# Reshaping an antibody Fv against a Leptospira VapC toxin

The target was a VapC family toxin from a type II toxin-antitoxin system of Leptospira. The site lay in the N-terminal part of the chain, across helices and adjoining loops with both hydrophobic and charged side chains.

Target sequence: MILIDTHIWIWWVSGSEQLKLSEKRELDKLLEPPCIVAVSLWELSLLFQLERISFKIPIFEWLELATNPSLVRILDCTPEIAKELIKLPKAMHRDPADRLILATAKANDLVLMTRDKNLDRLCKMNSLRIQNL

Starting Fv: VH: QVQLVQSGAEVKKPGSSVKVSCKASGGTFSNYYISWVRQAPGQGLEWMGGIYPSDGDTNYAQKFQGRVTITADESTSTAYMELSSLRSEDTAVYYCARAPEEELGGYYAMDVWGQGTLVTVSS VL: AIRMTQSPSSVSASVGDRVTITCRASQGYYRLLAWYQQKPGRAPKLLISTGSTLQSGVPSRFSGGGSGRGFTLTISSLQLEDFATYYCQQKLFANWTFGQGTKVEIK

The predicted pose of the binder on its target:
Amino acid sequence: MILIDTHIWIWWVSGSEQLKLSEKRELDKLLEPPCIVAVSLWELSLLFQLERISFKIPIFEWLELATNPSLVRILDCTPEIAKELIKLPKAMHRDPADRLILATAKANDLVLMTRDKNLDRLCKMNSLRIQNL
Amino acid sequence: QVQLVQSGAEVKKPGSSVKVSCKASGGTFSNYYISWVRQAPGQGLEWMGGIYPSDGDTNYAQKFQGRVTITADESTSTAYMELSSLRSEDTAVYYCARAPEEELGGYYAMDVWGQGTLVTVSS
Amino acid sequence: AIRMTQSPSSVSASVGDRVTITCRASQGYYRLLAWYQQKPGRAPKLLISTGSTLQSGVPSRFSGGGSGRGFTLTISSLQLEDFATYYCQQKLFANWTFGQGTKVEIK
């Protein structure tokens, strides 16, 4: 089962050219919806309010599509994820969203799909699996 | 306007194979998924599989896994579907169709269809 | 696997009638569905994509709608050229599914 980060999710749902065709095809071959972390919804709202992203359809319509249970499974923060957050190295001063994404991937034994070089490096340092793109 | 032109009708014996071609005319396969769909006489539409011509990546319906092979030659804008170990229930019209690769996430609709190729499997 | 059930299986109607075809999916969402028209001996033709987007050259009497797992195709005023079989289609990841079809016959 695959966990996708916020940008991959946004690009995939929106049909953005920023998503590589290899990434799109990997998602299109899944037998079940990929996962996102609930914090990705917060990141989306912030990016939209800061005008760092825009959509061809109204944002509330886009959000209804993007969170459809047939397209994604949204994973909430659980005690198991909190335990994994605590285990992350103290020297790792990362954005709270990045920490949640890593901890969620570890707690649920998920393969992370990301283009964030820092997340990719942190996954390798913590023996987490990363989807090659 | 792009058109998908398929090879002509074929009559085959059980146990043999058939290979149907699909050529794009007036356009390109770039940025499209090429899908194969069949329709038995008096029956509905059944998806068989498809291909991304740009890199040759394929998907097959589980029902046809192991019997169907889909290929493409981007330089000639031609896709091929080969179905092996033919049976009488494989008698159908076989269509190719294209879908834009950059559709809304996880969604494909086939906007251009070939004319169909009748394959008859009989003793 | 996704199951798509169309109703009715056939309808007999007169020119000018309003015809509504429904498609119910075991999984899916309004914007993840397409509608096709197929006339006898012809390839299917895409009418509506993303649940409601009318394709170029398709008459405005055709409309798509619905919510959740229930989708509709409506012909507001049936014409003689609308005699055909209509299919809904959904693709969710590896699952590609057509409805069984609805035959529209002119009285």

Residues are numbered sequentially along each chain. Those marked heavy or light belong to the Fv, and all others to the toxin. Every structure and binding change here came from a computational model, and none was measured. The starting Fv, which could not be placed reliably on the toxin, served as the first lead.

## Heavy D55E and Y108F

The heavy D55E and Y108F mutant was predicted to engage the toxin less strongly than the starting Fv. One swap lengthened an acid in CDR-H2, and the other removed a hydroxyl in CDR-H3. Neither Fv docked convincingly, so contacts could not explain the difference.

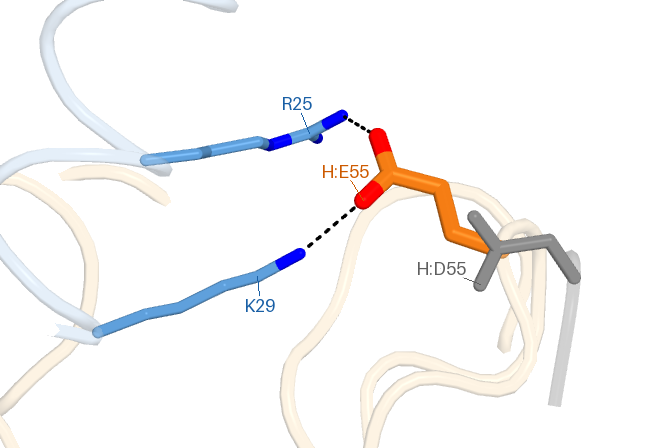
Heavy D55E near R25 and K29, with the old binder laid onto the new pose, the old side chain gray, the new one orange and the toxin's residues blue. Dashes in these pictures mark polar contacts in a single prediction; a bond that most other predictions lack is treated as absent in the text.

## Heavy G105I

Following heavy G105I, predicted binding was stronger, and a defined pose emerged. Where CDR-H3 had offered only glycine, isoleucine lay against W12, V13 and L71 and made a main-chain hydrogen bond with V13. The branched side chain probably anchored the loop on this hydrophobic patch, and may have stiffened it too. This mutant became the current lead.

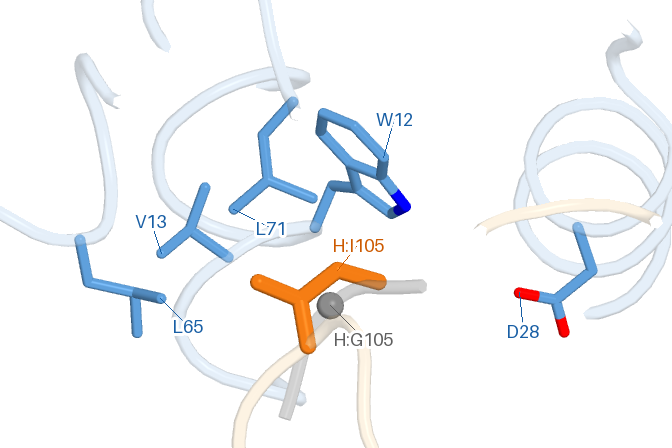
Heavy G105I with W12, V13, D28, L65 and L71.

## Light G28N

The computed effect of light G28N was unfavorable. This CDR-L1 position kept its backbone hydrogen bond to S70, but neighboring light Y29 lost its hydrogen bond to E64 and its packing against E64 and L65. Replacing glycine may have shifted the loop enough to dislodge the tyrosine.

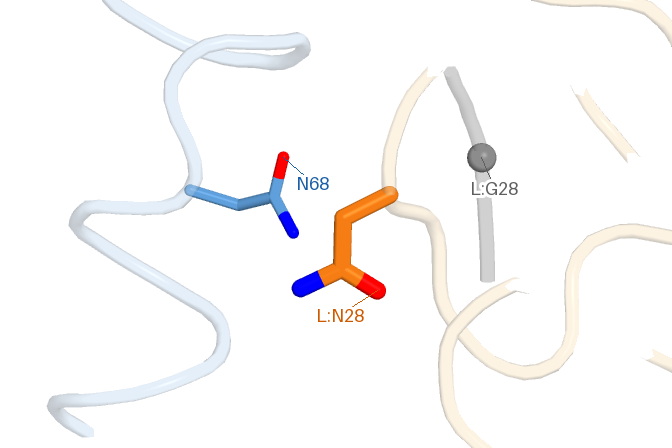
Light G28N near N68, with the old binder laid onto the new pose.

## Heavy I105M and light F93V

The mutant carrying heavy I105M and light F93V was predicted to bind far less strongly than the current lead, and its placement became uncertain. Light F93, in CDR-L3, had covered W12, L30, P33, P34 and L71, sharing W12 and L71 with heavy I105. Valine has less reach and methionine is more flexible, so either could have loosened this hydrophobic cluster.

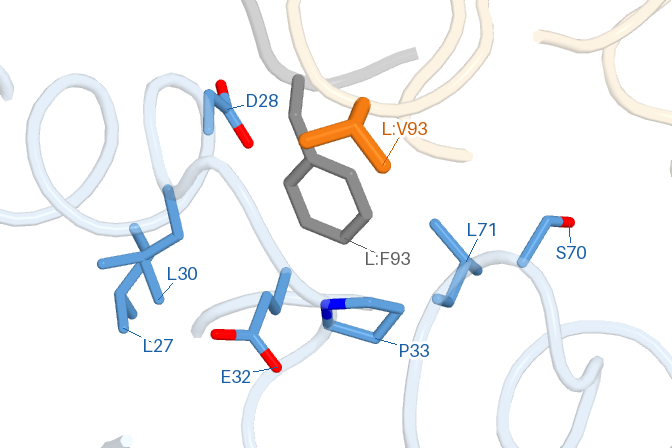
Light F93V with L27, D28, L30, P33 and L71.

## Heavy I105P and light Y29N

With heavy I105P and light Y29N, modelled binding was much weaker and no reliable pose remained. Proline lacks an amide hydrogen, which may have compromised the main-chain bond to V13. Asparagine, meanwhile, removed the ring that had rested on E64, L65 and N68. The two effects could not be separated.

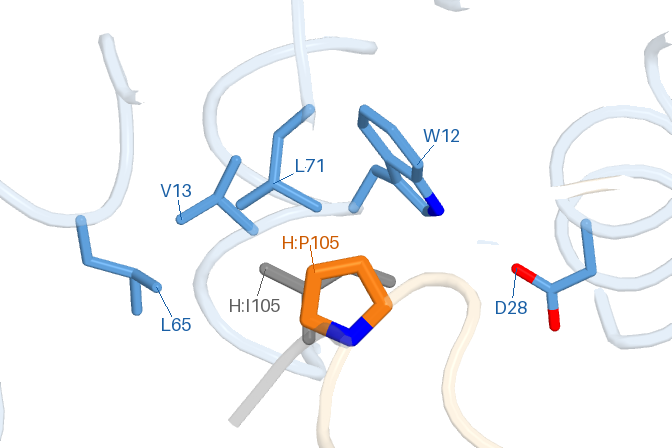
Heavy I105P with W12, V13, L65 and L71.

## Light Y29T, Y30W and R31L

Together, light Y29T, Y30W and R31L had a favorable predicted effect. Light T29 gave up the tyrosine's packing and hydrogen-bonded to N68 through both backbone and side chain. Light W30 grazed N68 where tyrosine had grazed E61, and light L31 abandoned arginine's salt bridge to E61.

Elsewhere, heavy E102 paired with K24 and light F93 reached D28, while contacts from light G28 to S70 and light A94 to K29 disappeared. The Fv seemed to have reseated itself, and all three swaps were carried forward.

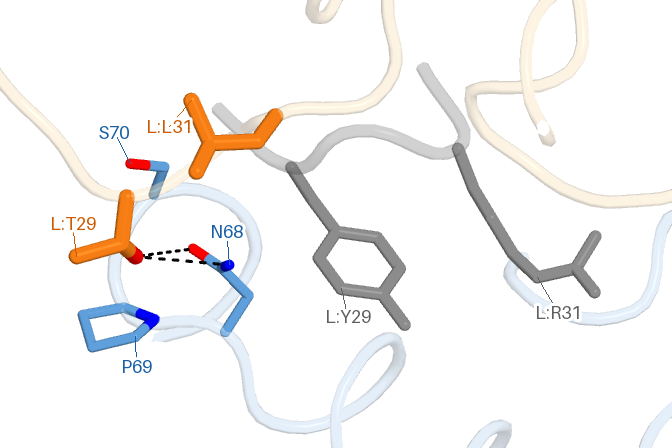
Light Y29T and R31L with N68, P69 and S70, the old binder laid onto the new pose.

## Heavy F29L and light N95F

The heavy F29L and light N95F mutant was predicted to engage the toxin far more weakly than the current lead, and it lacked a dependable pose. Neither original residue had made a lasting contact, so the interface offered no direct explanation. A bulky ring two positions from light F93 might have distorted CDR-L3.

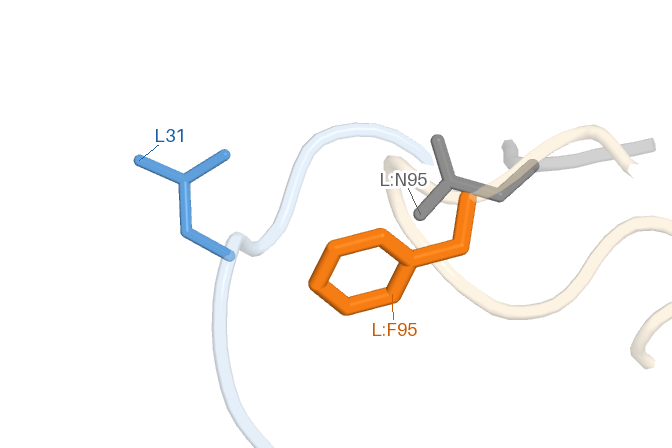
Light N95F near the toxin's L31.

## Light L31R

After the reversion light L31R, predicted binding was much weaker. Like leucine, the arginine held no persistent contact, and its former bridge to E61 did not return. Heavy T58 lost its backbone bond to K29, and heavy E102 moved away from K24 and D28. Leucine was thus preferred in this background, apparently through an indirect effect on the pose.

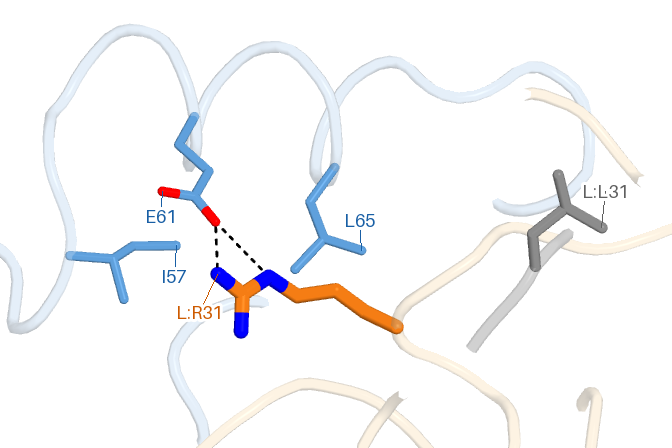
Light L31R near I57, E61 and L65, with the old binder laid onto the new pose.

## Heavy F29L and light L33G

The computed effect of heavy F29L with light L33G was essentially nil, and the current lead stayed. Both positions remained off the interface, although light T29 gained a backbone bond to S70. That heavy F29L was tolerated here pointed toward light N95F as the likelier cause of the earlier loss.

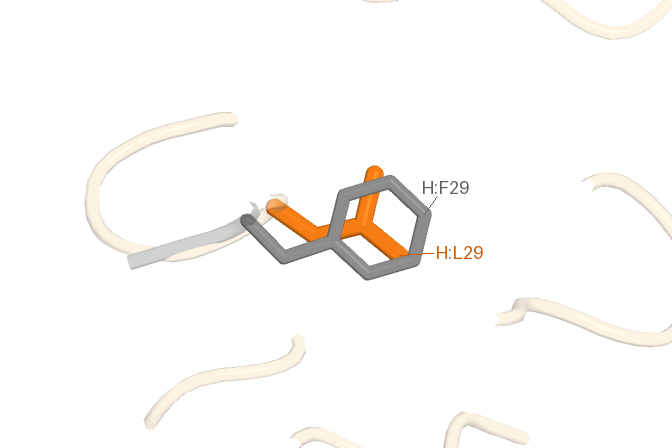
Heavy F29L, with no toxin residue close enough to be drawn.

## Heavy Y52R and E102Q

The heavy Y52R and E102Q mutant was predicted to bind far less strongly and could no longer be positioned with confidence. Heavy Y52 had lain against R25, so arginine probably brought two positive charges together. Glutamine removed the charge that had paired with K24, though also the one sitting awkwardly near D28. Either swap could have contributed.

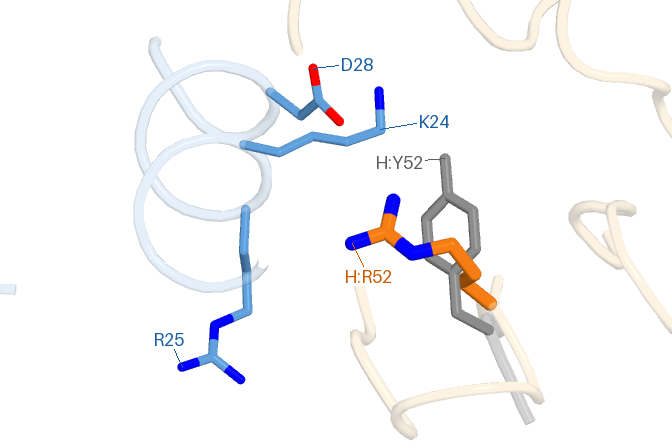
Heavy Y52R with K24, R25 and D28.

## Light L92A

Following light L92A, expected binding fell sharply and the pose became unreliable. The leucine had contacted only S70, yet trimming it to a methyl group was enough. Its bulk may also have braced CDR-L3 and the adjacent light F93.

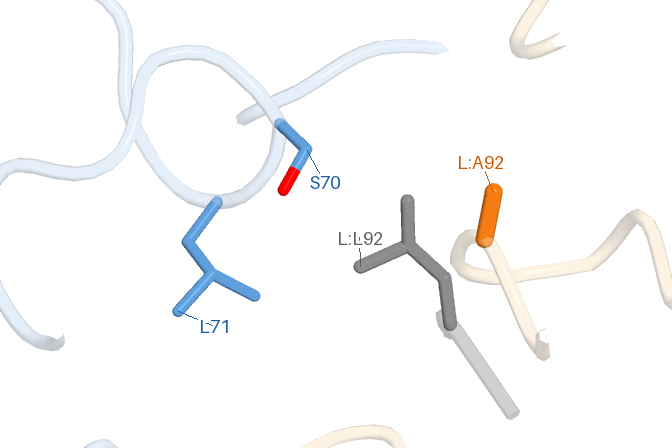
Light L92A with S70 and L71.

## Light L33G and W96I

Light L33G with W96I had a favorable computed effect. Neither position engaged the toxin before or after, but heavy N59 gained a hydrogen bond to K29 and light T29 a backbone bond to S70, while heavy E102 lost its bridge to K24.

The S70 bond had also accompanied light L33G earlier, without a net gain. Light W96I may therefore have made the difference, perhaps by altering how the two chains fitted together, but it was never tested alone. Both swaps entered the current lead.

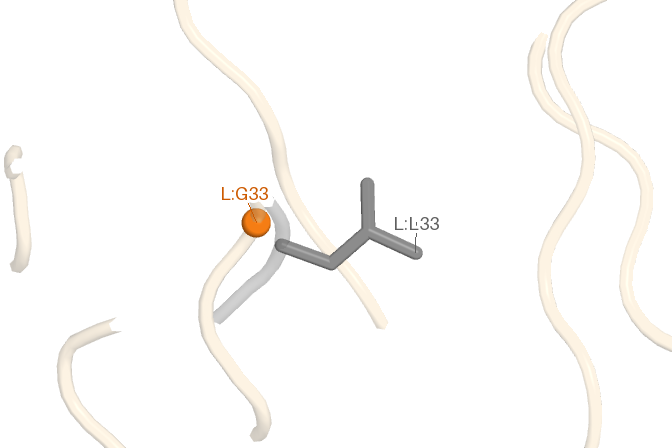
Light L33G, with no toxin residue near enough to be drawn.

## Heavy D57E and E101D, light L32F

The mutant with heavy D57E, heavy E101D and light L32F was predicted to bind less strongly than the current lead. Heavy D57 had formed salt bridges with both R25 and K29, whereas the longer glutamate bridged only K29. Heavy D101 lost a faint contact with R25, and light F32 did not reproduce leucine's packing against L65.

Heavy T58 and N59 also lost their bonds to K29, and heavy E103 its packing against K56. The returning bridge from heavy E102 to K24 evidently did not compensate.

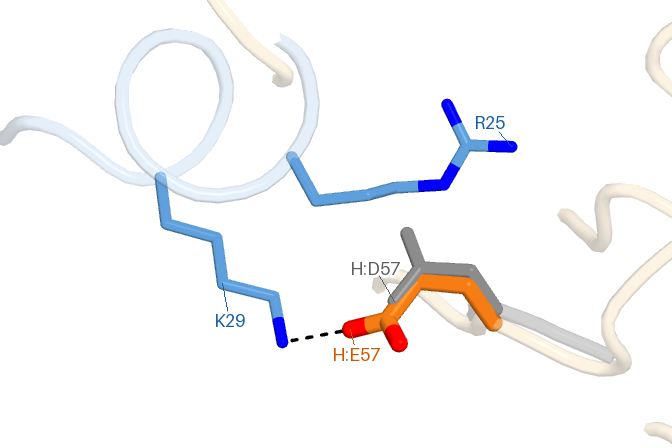
Heavy D57E with R25 and K29.

## Heavy D57E and I105Y, light W30H

With heavy D57E, heavy I105Y and light W30H, modelled binding was far weaker. Glutamate again failed to bridge R25, and the heavy T58 and N59 bonds to K29 again vanished. Heavy Y105 kept W12, V13 and L71 but missed L65, which isoleucine now reached. In the current lead, light W30 had settled against L65, N68 and L71, but histidine merely brushed N68. The larger drop may have reflected damage to both the charged and hydrophobic patches.

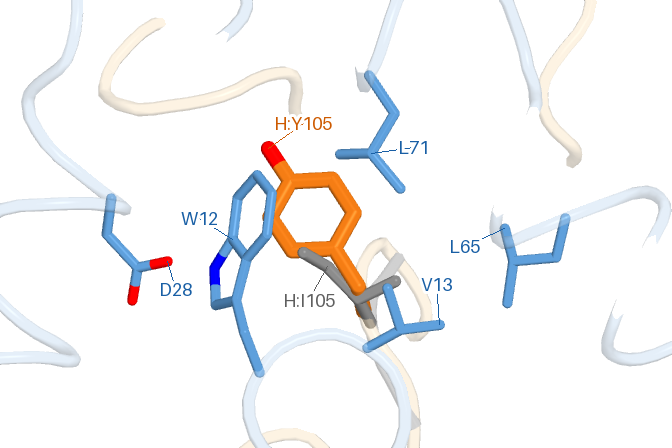
Heavy I105Y with W12, V13, L65 and L71.

## Light F93L

The predicted effect of light F93L was unfavorable. Leucine still met W12 and D28 but lost L30, P34 and L71. Heavy N59 released K29, while heavy E102 regained K24. Hydrophobicity alone seemed insufficient, since the broad ring had spanned a surface that leucine could not.

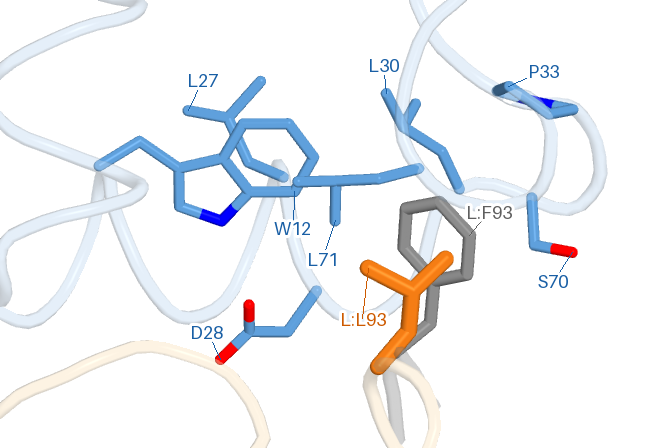
Light F93L with W12, D28, L30 and L71.

## Heavy P100G and I105L, light W30N

The mutant combining heavy P100G, heavy I105L and light W30N was predicted to engage the toxin far less strongly. Heavy L105 kept V13, L65 and L71 but lost W12, and light N30 retained none of tryptophan's contacts. Heavy position 100 stayed off the interface, though glycine may have loosened CDR-H3. The heavy D57 bridge to R25 and the heavy E103 bond to K56 also broke, and new contacts with S14, D28 and S70 did not make up the loss.

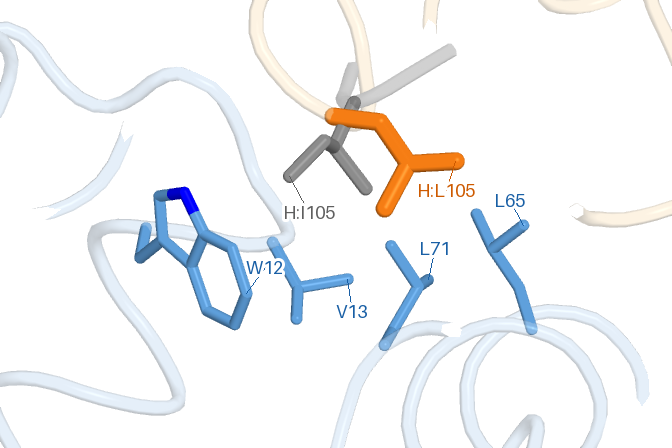
Heavy I105L with W12, V13, L65 and L71.

## Heavy S54T, light G28N and T29S

Following heavy S54T, light G28N and light T29S, predicted binding was about as strong as before, and the current lead was kept. The first two swaps gave up only glancing contacts with R25 and S70, respectively. Light S29 preserved the side-chain bonds to N68 and S70 and the backbone bond to N68, losing only that to S70. Light G28N may have been tolerated now because there was no neighboring tyrosine to displace.

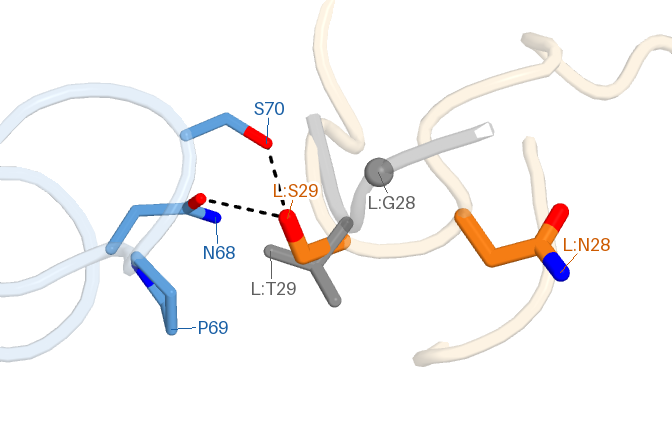
Light T29S and G28N with N68, P69 and S70, the old binder laid onto the new pose.

## The resulting Fv

The best design carried heavy G105I and light Y29T, Y30W, R31L, L33G and W96I. Its interface was modelled with confidence, and its predicted binding was far stronger than that of the starting Fv.

Final sequence: VH: QVQLVQSGAEVKKPGSSVKVSCKASGGTFSNYYISWVRQAPGQGLEWMGGIYPSDGDTNYAQKFQGRVTITADESTSTAYMELSSLRSEDTAVYYCARAPEEELIGYYAMDVWGQGTLVTVSS VL: AIRMTQSPSSVSASVGDRVTITCRASQGTWLLGAWYQQKPGRAPKLLISTGSTLQSGVPSRFSGGGSGRGFTLTISSLQLEDFATYYCQQKLFANITFGQGTKVEIK

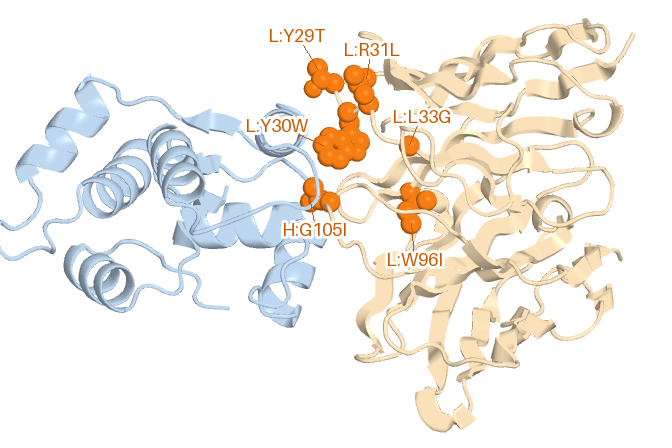
The whole final complex, with the toxin pale blue, the Fv pale orange and side chains that differ from the start as orange spheres.

## What this toxin wants from a binder

The predictions favored close hydrophobic coverage of W12, V13, L65 and L71. That meant isoleucine at heavy 105, bonded through its main chain to V13, and a broad aromatic ring at light 93, extending to L30 and P34. Light W30, light L32 and heavy L104 all added contact with L65. Only heavy G105I and light F93L isolated the contributions of this patch, so the other preferences were less certain.

Around that core, the model favored acids facing R25 and K29, with aspartate at heavy 57 bridging both, supported by heavy Y52, D55, T58 and N59. A small hydroxyl side chain at light 29 suited N68 and S70. The heavy E102 bridge to K24 appeared dispensable, being absent from the best design and present in several weaker ones.

The predictions argued against shrinking light L92 or F93 and against restoring arginine at light 31. More tentatively, they disfavored a positive charge facing R25, a longer acid at heavy 57, a smaller polar residue at light 30 and a bulky ring at light 95.